# Designing a minibinder against a pentapeptide repeat protein

The target is a pentapeptide repeat-containing protein from a Nitrospinota bacterium.

Target sequence: MNMTREKLEQLIEEAAQKGEPLSLEGEDLSWADLSGCDLTDANLRGASLVRANLSGADLSGADLREADFRNADLEGAVLRDALLSDADVAGASFREADLVGADMEGVNFDEAIVEDAQFL

Starting binder sequence: MTKREEAIEIAKEAIKILERGEDENGEVLEALEKIKKVLEEEGLHSIIDYLFYLYKYVQKHKREYGDEPPTEAQELLELLKQILEYLER

This is the structural model for those sequences.
């Protein structure tokens, strides 16, 4: 079952009210609309984000290790200090994304769009 | 001169060569190999892998298609400029 935008907004709000990082570890977020969402420090380790819309999302400090971003839209996303080790980014767009400080070990950007992305 | 300071000068030279489009003697590849050693000490392995992918892609495209540079040529130049700024901090 894919998670709806309404459900995602509820989970984000609940985590914020508790003062705790959102955990979506291993969740199936394929095709989800997370555009513009505040996912700061969220745990998305191993999540499926295949074809998800993350454009303009704030993923600063998020745990995205081993996440599946194939064909996801991260245009303009902020991934400062995010953990991206071993994430699959084939076909994803990081156009204008801010990746400064991100841990990208094991990430292969060969098939990703990285025009105007900031890596350092 | 430290290795970092040497890498800064080498990056500046590589950028100038790429901006002119005149990498006929393997000078950019030699520069990238030296820059790689400094970036390895910083743990920036994925940046290194991407840097060399872009360089190889541009060289292969040049051999096959001549005068029209691929988008990757500008990405290579931009990545080198980001590396230079990082090293200068």
């Amino acid at each position: 079952m894919n998670m709806t935008r309404e459900k995602l907004e509820q989970l984000i709000e609940e985590a914020a009210q508790k003062g705790e990082p959102l955990s979506l570890e291993g969740e199936d977020l394929s095709w989800a609309d997370l555009s513009g969402c505040d996912l700061t420090d969220a745990n998305l380790r191993g999540a499926s984000l295949v074809r998800a819309n993350l454009s303009g999302a704030d993923l600063s400090g998020a745990d995205l290790r081993e996440a599946d971003f194939r064909n996801a839209d991260l245009e303009g996303a902020v991934l400062r200090d995010a953990l991206l080790s071993d994430a699959d980014v084939a076909g994803a767009s990081f156009r204008e994304a801010d990746l400064v400080g991100a841990d990208m070990e094991g990430v292969n950007f060969d098939e990703a769009i990285v025009e105007d992305a900031q890596f350092l | 001169m430290t290795k970092r300071e040497e890498a800064i000068e080498i990056a500046k030279e590589a950028i100038k060569i790429l901006e002119r489009g005149e990498d006929e003697n393997g000078e950019v590849l030699e520069a990238l190999e030296k820059i790689k050693k400094v970036l390895e000490e910083e743990g920036l392995h994925s940046i290194i892998d991407y840097l060399f992918y872009l360089y190889k892609y541009v060289q292969k495209h040049k051999r096959e298609y001549g005068d029209e540079p691929p988008t990757e040529a500008q990405e290579l130049l931009e990545l080198l400029k980001q590396i230079l700024e990082y090293l200068e901090r």

All structures and binding effects described here are computed predictions, not measurements.

## Helix 3 and its neighbours on helix 4

Introduced into the binder, I47→D gives a predicted affinity that is severely compromised. I47, on helix 3, rests against the target's M104, F119 and L120, whereas the aspartate variant cannot be placed reliably on the target. Burying a charge among these nonpolar side chains is probably too costly. The starting design remains the parent sequence, the one on which the next variant is built.

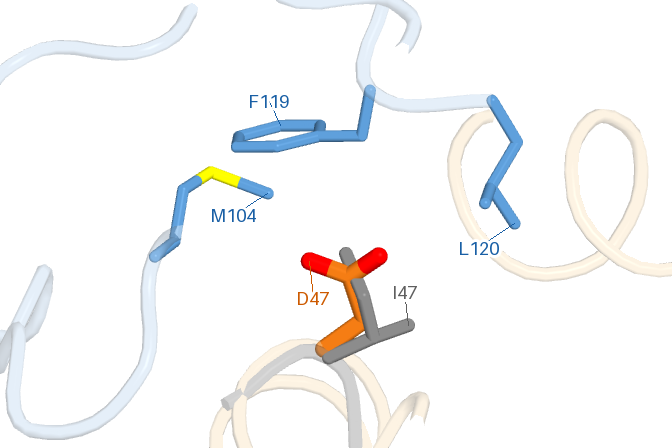
I47→D is laid onto the earlier pose beside target M104, F119 and L120, with the old side chain gray, the new one orange and target residues blue. These views use one predicted model apiece and draw its polar contacts as dashes; the discussion ignores those that don't recur across predictions.

The sequence containing S46→N/Y50→R is predicted to bind more loosely. In the parent's helix 3, S46 touches target M104 and hydrogen-bonds to its backbone, while Y50 meets target F109, V114 and F119. The variant has no dependable bound structure and is dropped. Arginine may suit that hydrophobic patch poorly, but the two mutations cannot be judged separately.

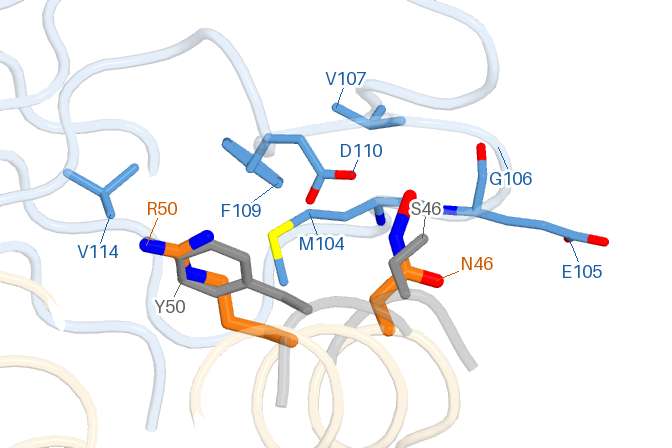
S46→N/Y50→R is shown near target M104, F109 and V114.

What Y50→A does, basically, is reduce predicted binding. A methyl group is unlikely to reach target F109, V114 and F119 as the tyrosine ring does, and the binder's placement becomes uncertain. The position seems to need some bulk, and Y50 stays.

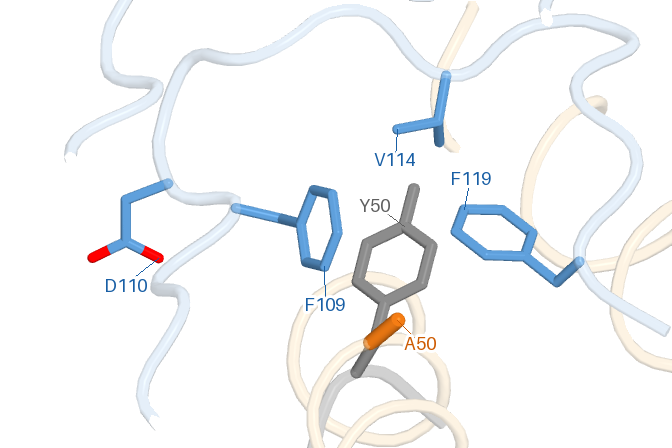
Y50→A is shown with target F109, D110, V114 and F119.

Introduced together, S46→A/Q82→D give a much lower computed affinity. Binder Q82, on helix 4, lies against target Q118 and hydrogen-bonds to the backbone of A117, F119 and L120. Aspartate is shorter and lacks the amide donor, while alanine cannot make serine's bond to target M104. Either loss could matter, and no trustworthy pose emerges to distinguish them. The pair is discarded.

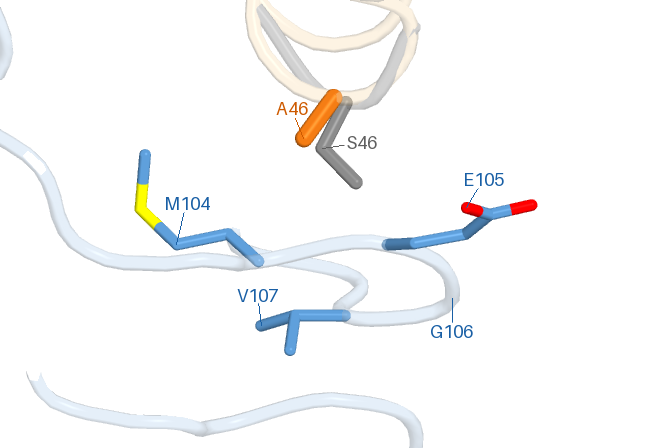
S46→A is laid onto the earlier pose beside target M104 through V107.

The sequence containing I47→M/Y53→M is expected to hold the target more loosely. These helix 3 mutations replace the branched side chain facing target M104, F119 and L120 and the ring lying on target D110. Flexible methionines may fit less snugly, though the complex is too uncertain to show which is responsible. The parent sequence stands.

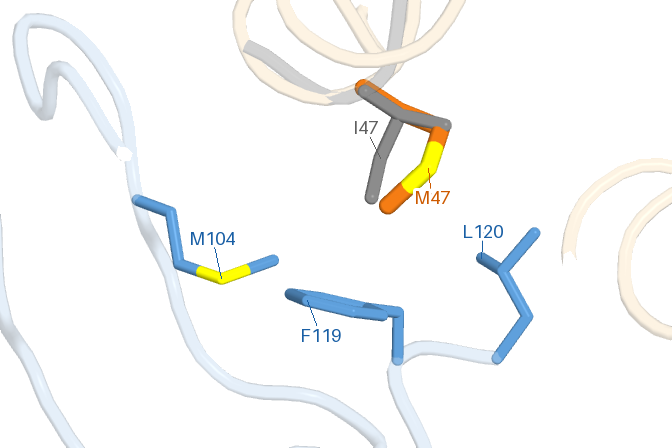
I47→M is laid onto the earlier pose beside target M104, F119 and L120.

What S46→A/E75→W does is boost predicted binding. Binder A46 still touches target M104, without the serine hydrogen bond. On helix 4, E75 only grazes target V114 and E115, whereas W75 lies against both and reaches I113. Elsewhere, binder I47 and Y50 lose contact with target F119, and Q82 loses its bond to target L120. The gain could reflect alanine's preference for helices, tryptophan's broad surface or the removal of an acid near target E115. Both mutations enter the parent sequence.

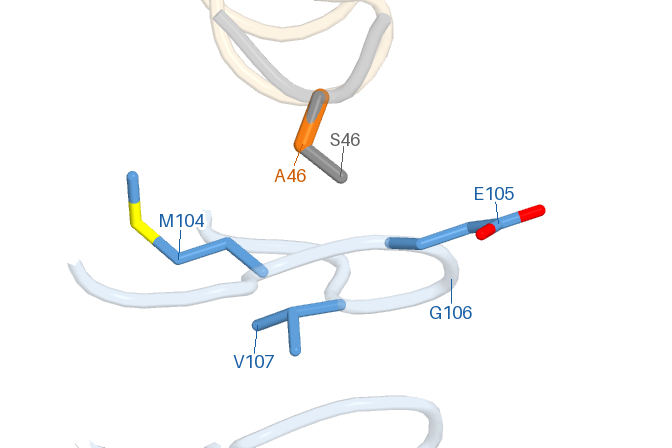
S46→A is shown with target M104, E105, G106 and V107.

## Around the target's C-terminal stretch

Introduced into this new parent, Q82→V gives a sharply reduced predicted affinity. Glutamine here touches target Q118 and hydrogen-bonds to the backbone of A117 and F119. Valine's side chain can make no such bonds, which probably explains why no convincing bound arrangement appears. Q82 is retained.

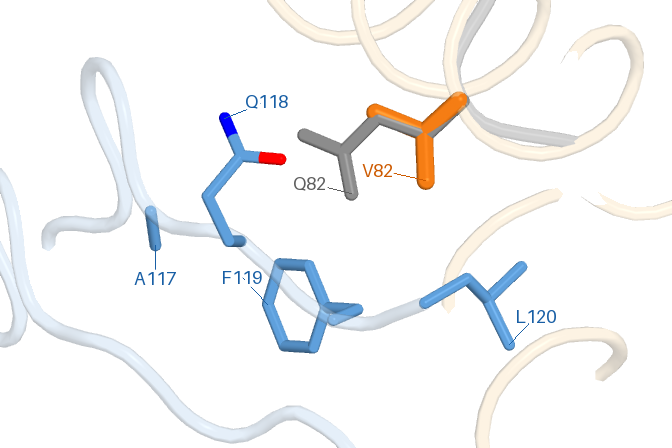
Q82→V is laid onto the earlier pose beside target A117 through L120.

The sequence containing I47→A binds far more loosely in the prediction. Alanine keeps isoleucine's contact with target L120 but loses M104, and the binder shifts. Binder D49 now meets target M104 and approaches the like-charged D103, while binder Y50 regains target F119. Meanwhile, W75 leaves target I113, and Q82 loses target Q118 and its bond to A117. Isoleucine's bulk thus appears to help seat the whole interface, and it stays.

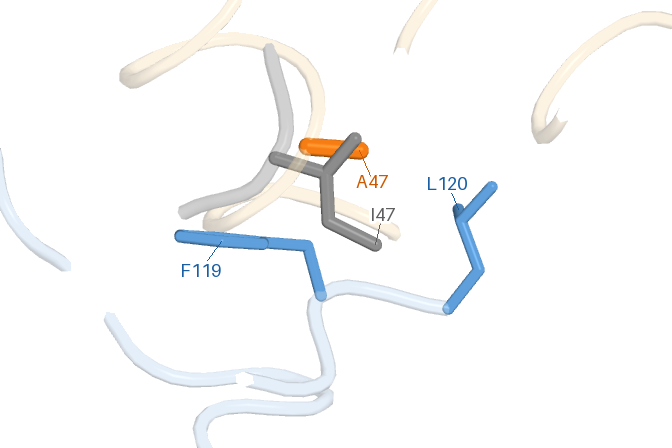
I47→A is shown near target F119 and L120, with the old binder laid onto the new pose.

What W75→S does, basically, is leave predicted binding about as it was. Tryptophan's contacts with target I113, V114 and E115 disappear, and serine makes no lasting replacements. Those contacts therefore seem to contribute little, and the earlier gain may owe more to A46 or to the removal of E75. The parent sequence keeps W75.

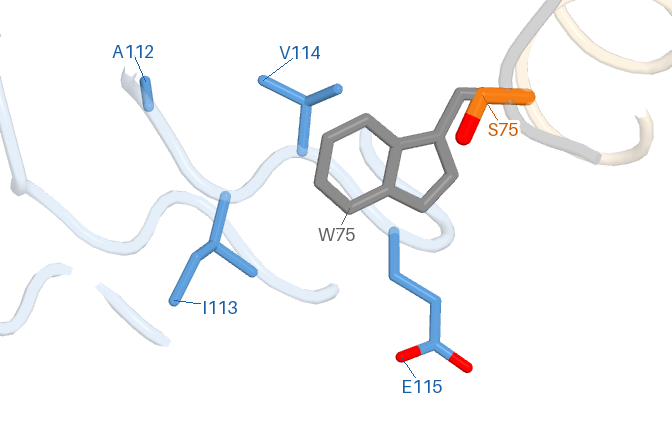
W75→S is shown with target A112 through E115.

With Q82→R in the binder, computed affinity falls steeply. Arginine can donate hydrogen bonds, but it is longer and charged, and no reliable pose shows it taking over glutamine's bonds to target A117 and F119. Together with the valine result, this suggests that the site needs a donor of a particular length and shape. The mutation is rejected.

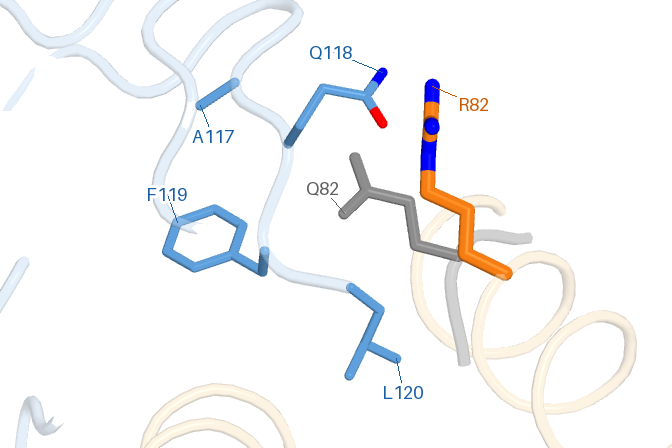
Q82→R is shown with target A117, Q118, F119 and L120.

## Helix 3 opposite target M104 and F109

The sequence containing Y50→L is predicted to bind more tightly. The parent's tyrosine touches target F109 and V114, while leucine sits against F109 and F119. Binder I47 also recovers target F119, and Q82 regains its bond to the backbone of target L120. A sizeable nonpolar side chain without tyrosine's hydroxyl may suit this patch better. L50 joins the parent sequence.

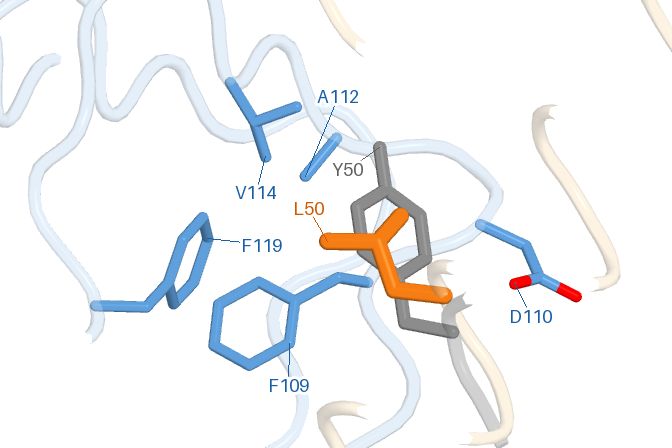
Y50→L is shown near target F109, V114 and F119.

What L50→F does is leave modelled binding roughly unchanged. Phenylalanine keeps target F109 and trades F119 for D110 and V114. The I47 contact and Q82 bond just recovered are lost again at no evident cost, so they are unlikely to be the whole explanation for leucine's advantage over tyrosine. What leucine and phenylalanine share is hydrophobic bulk with no hydroxyl. L50 remains.

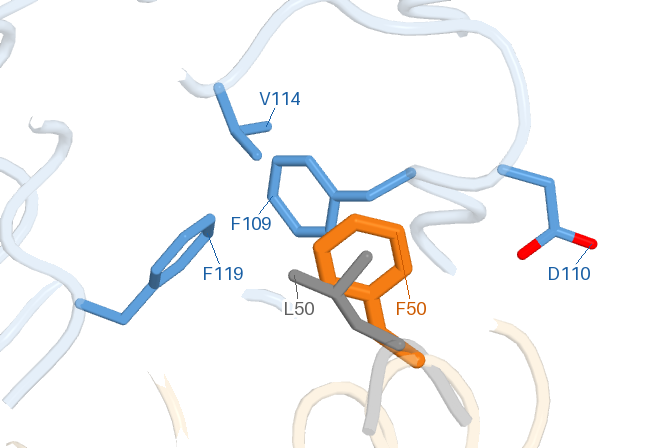
L50→F is shown with target F109, D110, V114 and F119.

Introduced into the binder, A46→G gives an improved predicted affinity. Alanine rests on target M104, whereas glycine only skims M104, E105 and F109. Nearby, binder H45 gains contact with target E105, and binder Y53 reaches target F109 while moving its hydrogen bond from the backbone of D110 to that of E111. Glycine usually destabilizes a helix, but here removing a methyl group may let its neighbours settle against the target. G46 is carried forward.

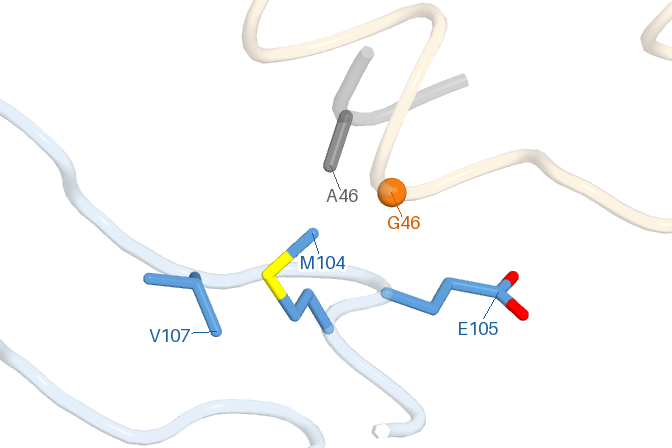
A46→G is shown with target M104, E105 and V107.

The sequence containing G46→L/D49→L is expected to bind much more loosely. In the parent, G46 brushes target M104, E105 and F109, and D49 lightly touches target E105 and G106. With both leucines, the binder finds no well-defined placement. Sparse contact need not mean spare room: leucine at position 46 may crowd the target loop, although the change at 49 could also contribute. Neither is kept.

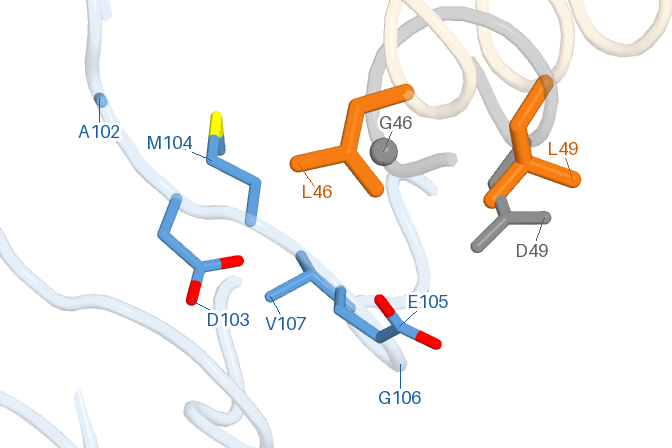
G46→L/D49→L is shown with target A102 through V107.

## The hydrophobic patch and its edges

What L50→F/Y86→R does is greatly reduce predicted binding. F50 keeps leucine's contacts with target F109 and F119 and adds V114, while R86, on helix 4, touches target L120 as tyrosine does. Binder G46 gains a backbone hydrogen bond with target M104, and W75 gains contact with target A112 and a bond to E115. However, binder H45 and I47 lose target E105 and F119 respectively, and Y53 loses its bond to target E111.

This mixed exchange does not readily explain so large a drop. Since L50→F alone is tolerated in the earlier parent, suspicion falls on placing arginine beside the nonpolar side chain of target L120, but Y86→R is not tested alone. The parent sequence is unchanged.

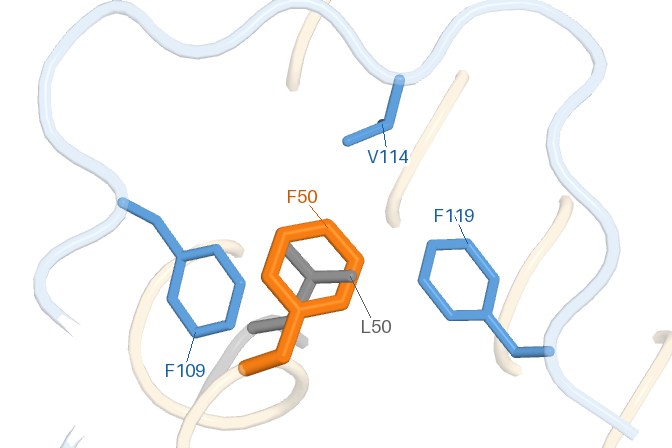
L50→F is shown with target F109, V114 and F119.

Introduced into the binder, L50→E gives a far weaker computed affinity. Leucine lies against target F109 and F119, and the glutamate variant yields no credible complex. A carboxylate would presumably have to shed water beside these rings with little compensation. L50 stays.

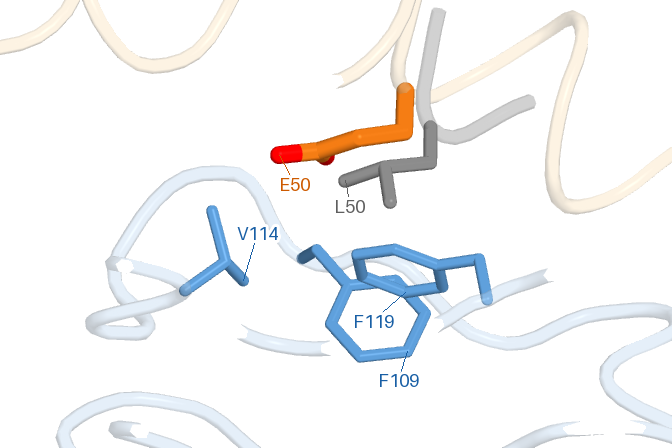
L50→E is shown with target F109, V114 and F119.

The sequence containing E78→M is predicted to bind with about the same tightness. E78, on helix 4, sits close to the likewise negative target D116, and methionine replaces that pairing with an uncharged contact. The apparent repulsion seems to cost little, perhaps because water screens it. E78 is retained.

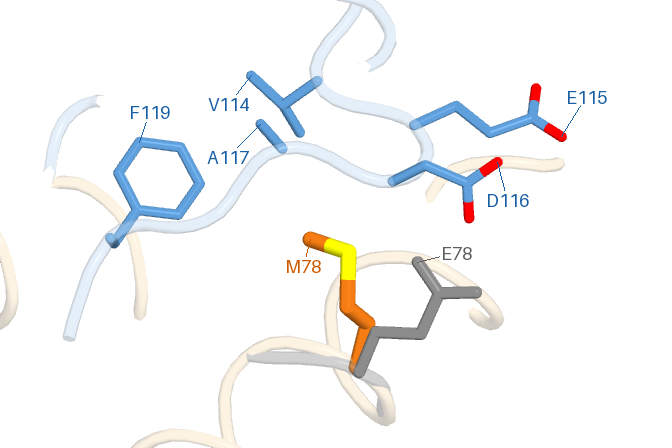
E78→M is shown near target E115, D116 and A117.

## The interface as a whole

The best design carries S46→G/Y50→L/E75→W and is predicted to bind far better than the starting design, with a confidently modelled interface.

Final binder sequence: MTKREEAIEIAKEAIKILERGEDENGEVLEALEKIKKVLEEEGLHGIIDLLFYLYKYVQKHKREYGDEPPTEAQWLLELLKQILEYLER

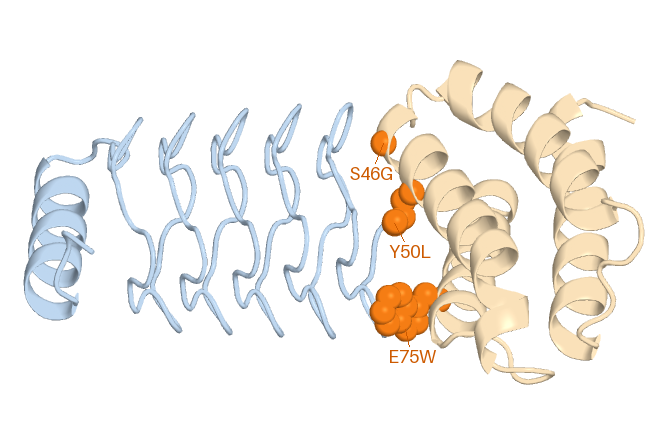
The final complex shows the target in pale blue and the binder in pale orange, with orange spheres marking the side chains that differ from the start.

The predictions favor a binder that covers the target's M104, F109, F119 and L120 with nonpolar side chains while hydrogen-bonding to its C-terminal backbone. On binder helix 3, that means isoleucine at 47 and leucine or phenylalanine at 50. Glycine is preferred at 46, where it accompanies additional contacts from H45 and Y53. On helix 4, glutamine at 82 supplies the bonds to target A117, F119 and L120. Around it, binder L79 meets target F119, and binder I83, Y86 and the loop residue L44 gather around target L120, though none of these is tested individually.

The predictions are more permissive at binder position 75, where serine does about as well as tryptophan, and at 78, where methionine matches glutamate. They disfavor an acid or alanine at 47 or 50, and valine or arginine in place of Q82. On the less direct evidence of paired mutations, bulky residues at 46 and arginine at 50 or 86 are also best avoided.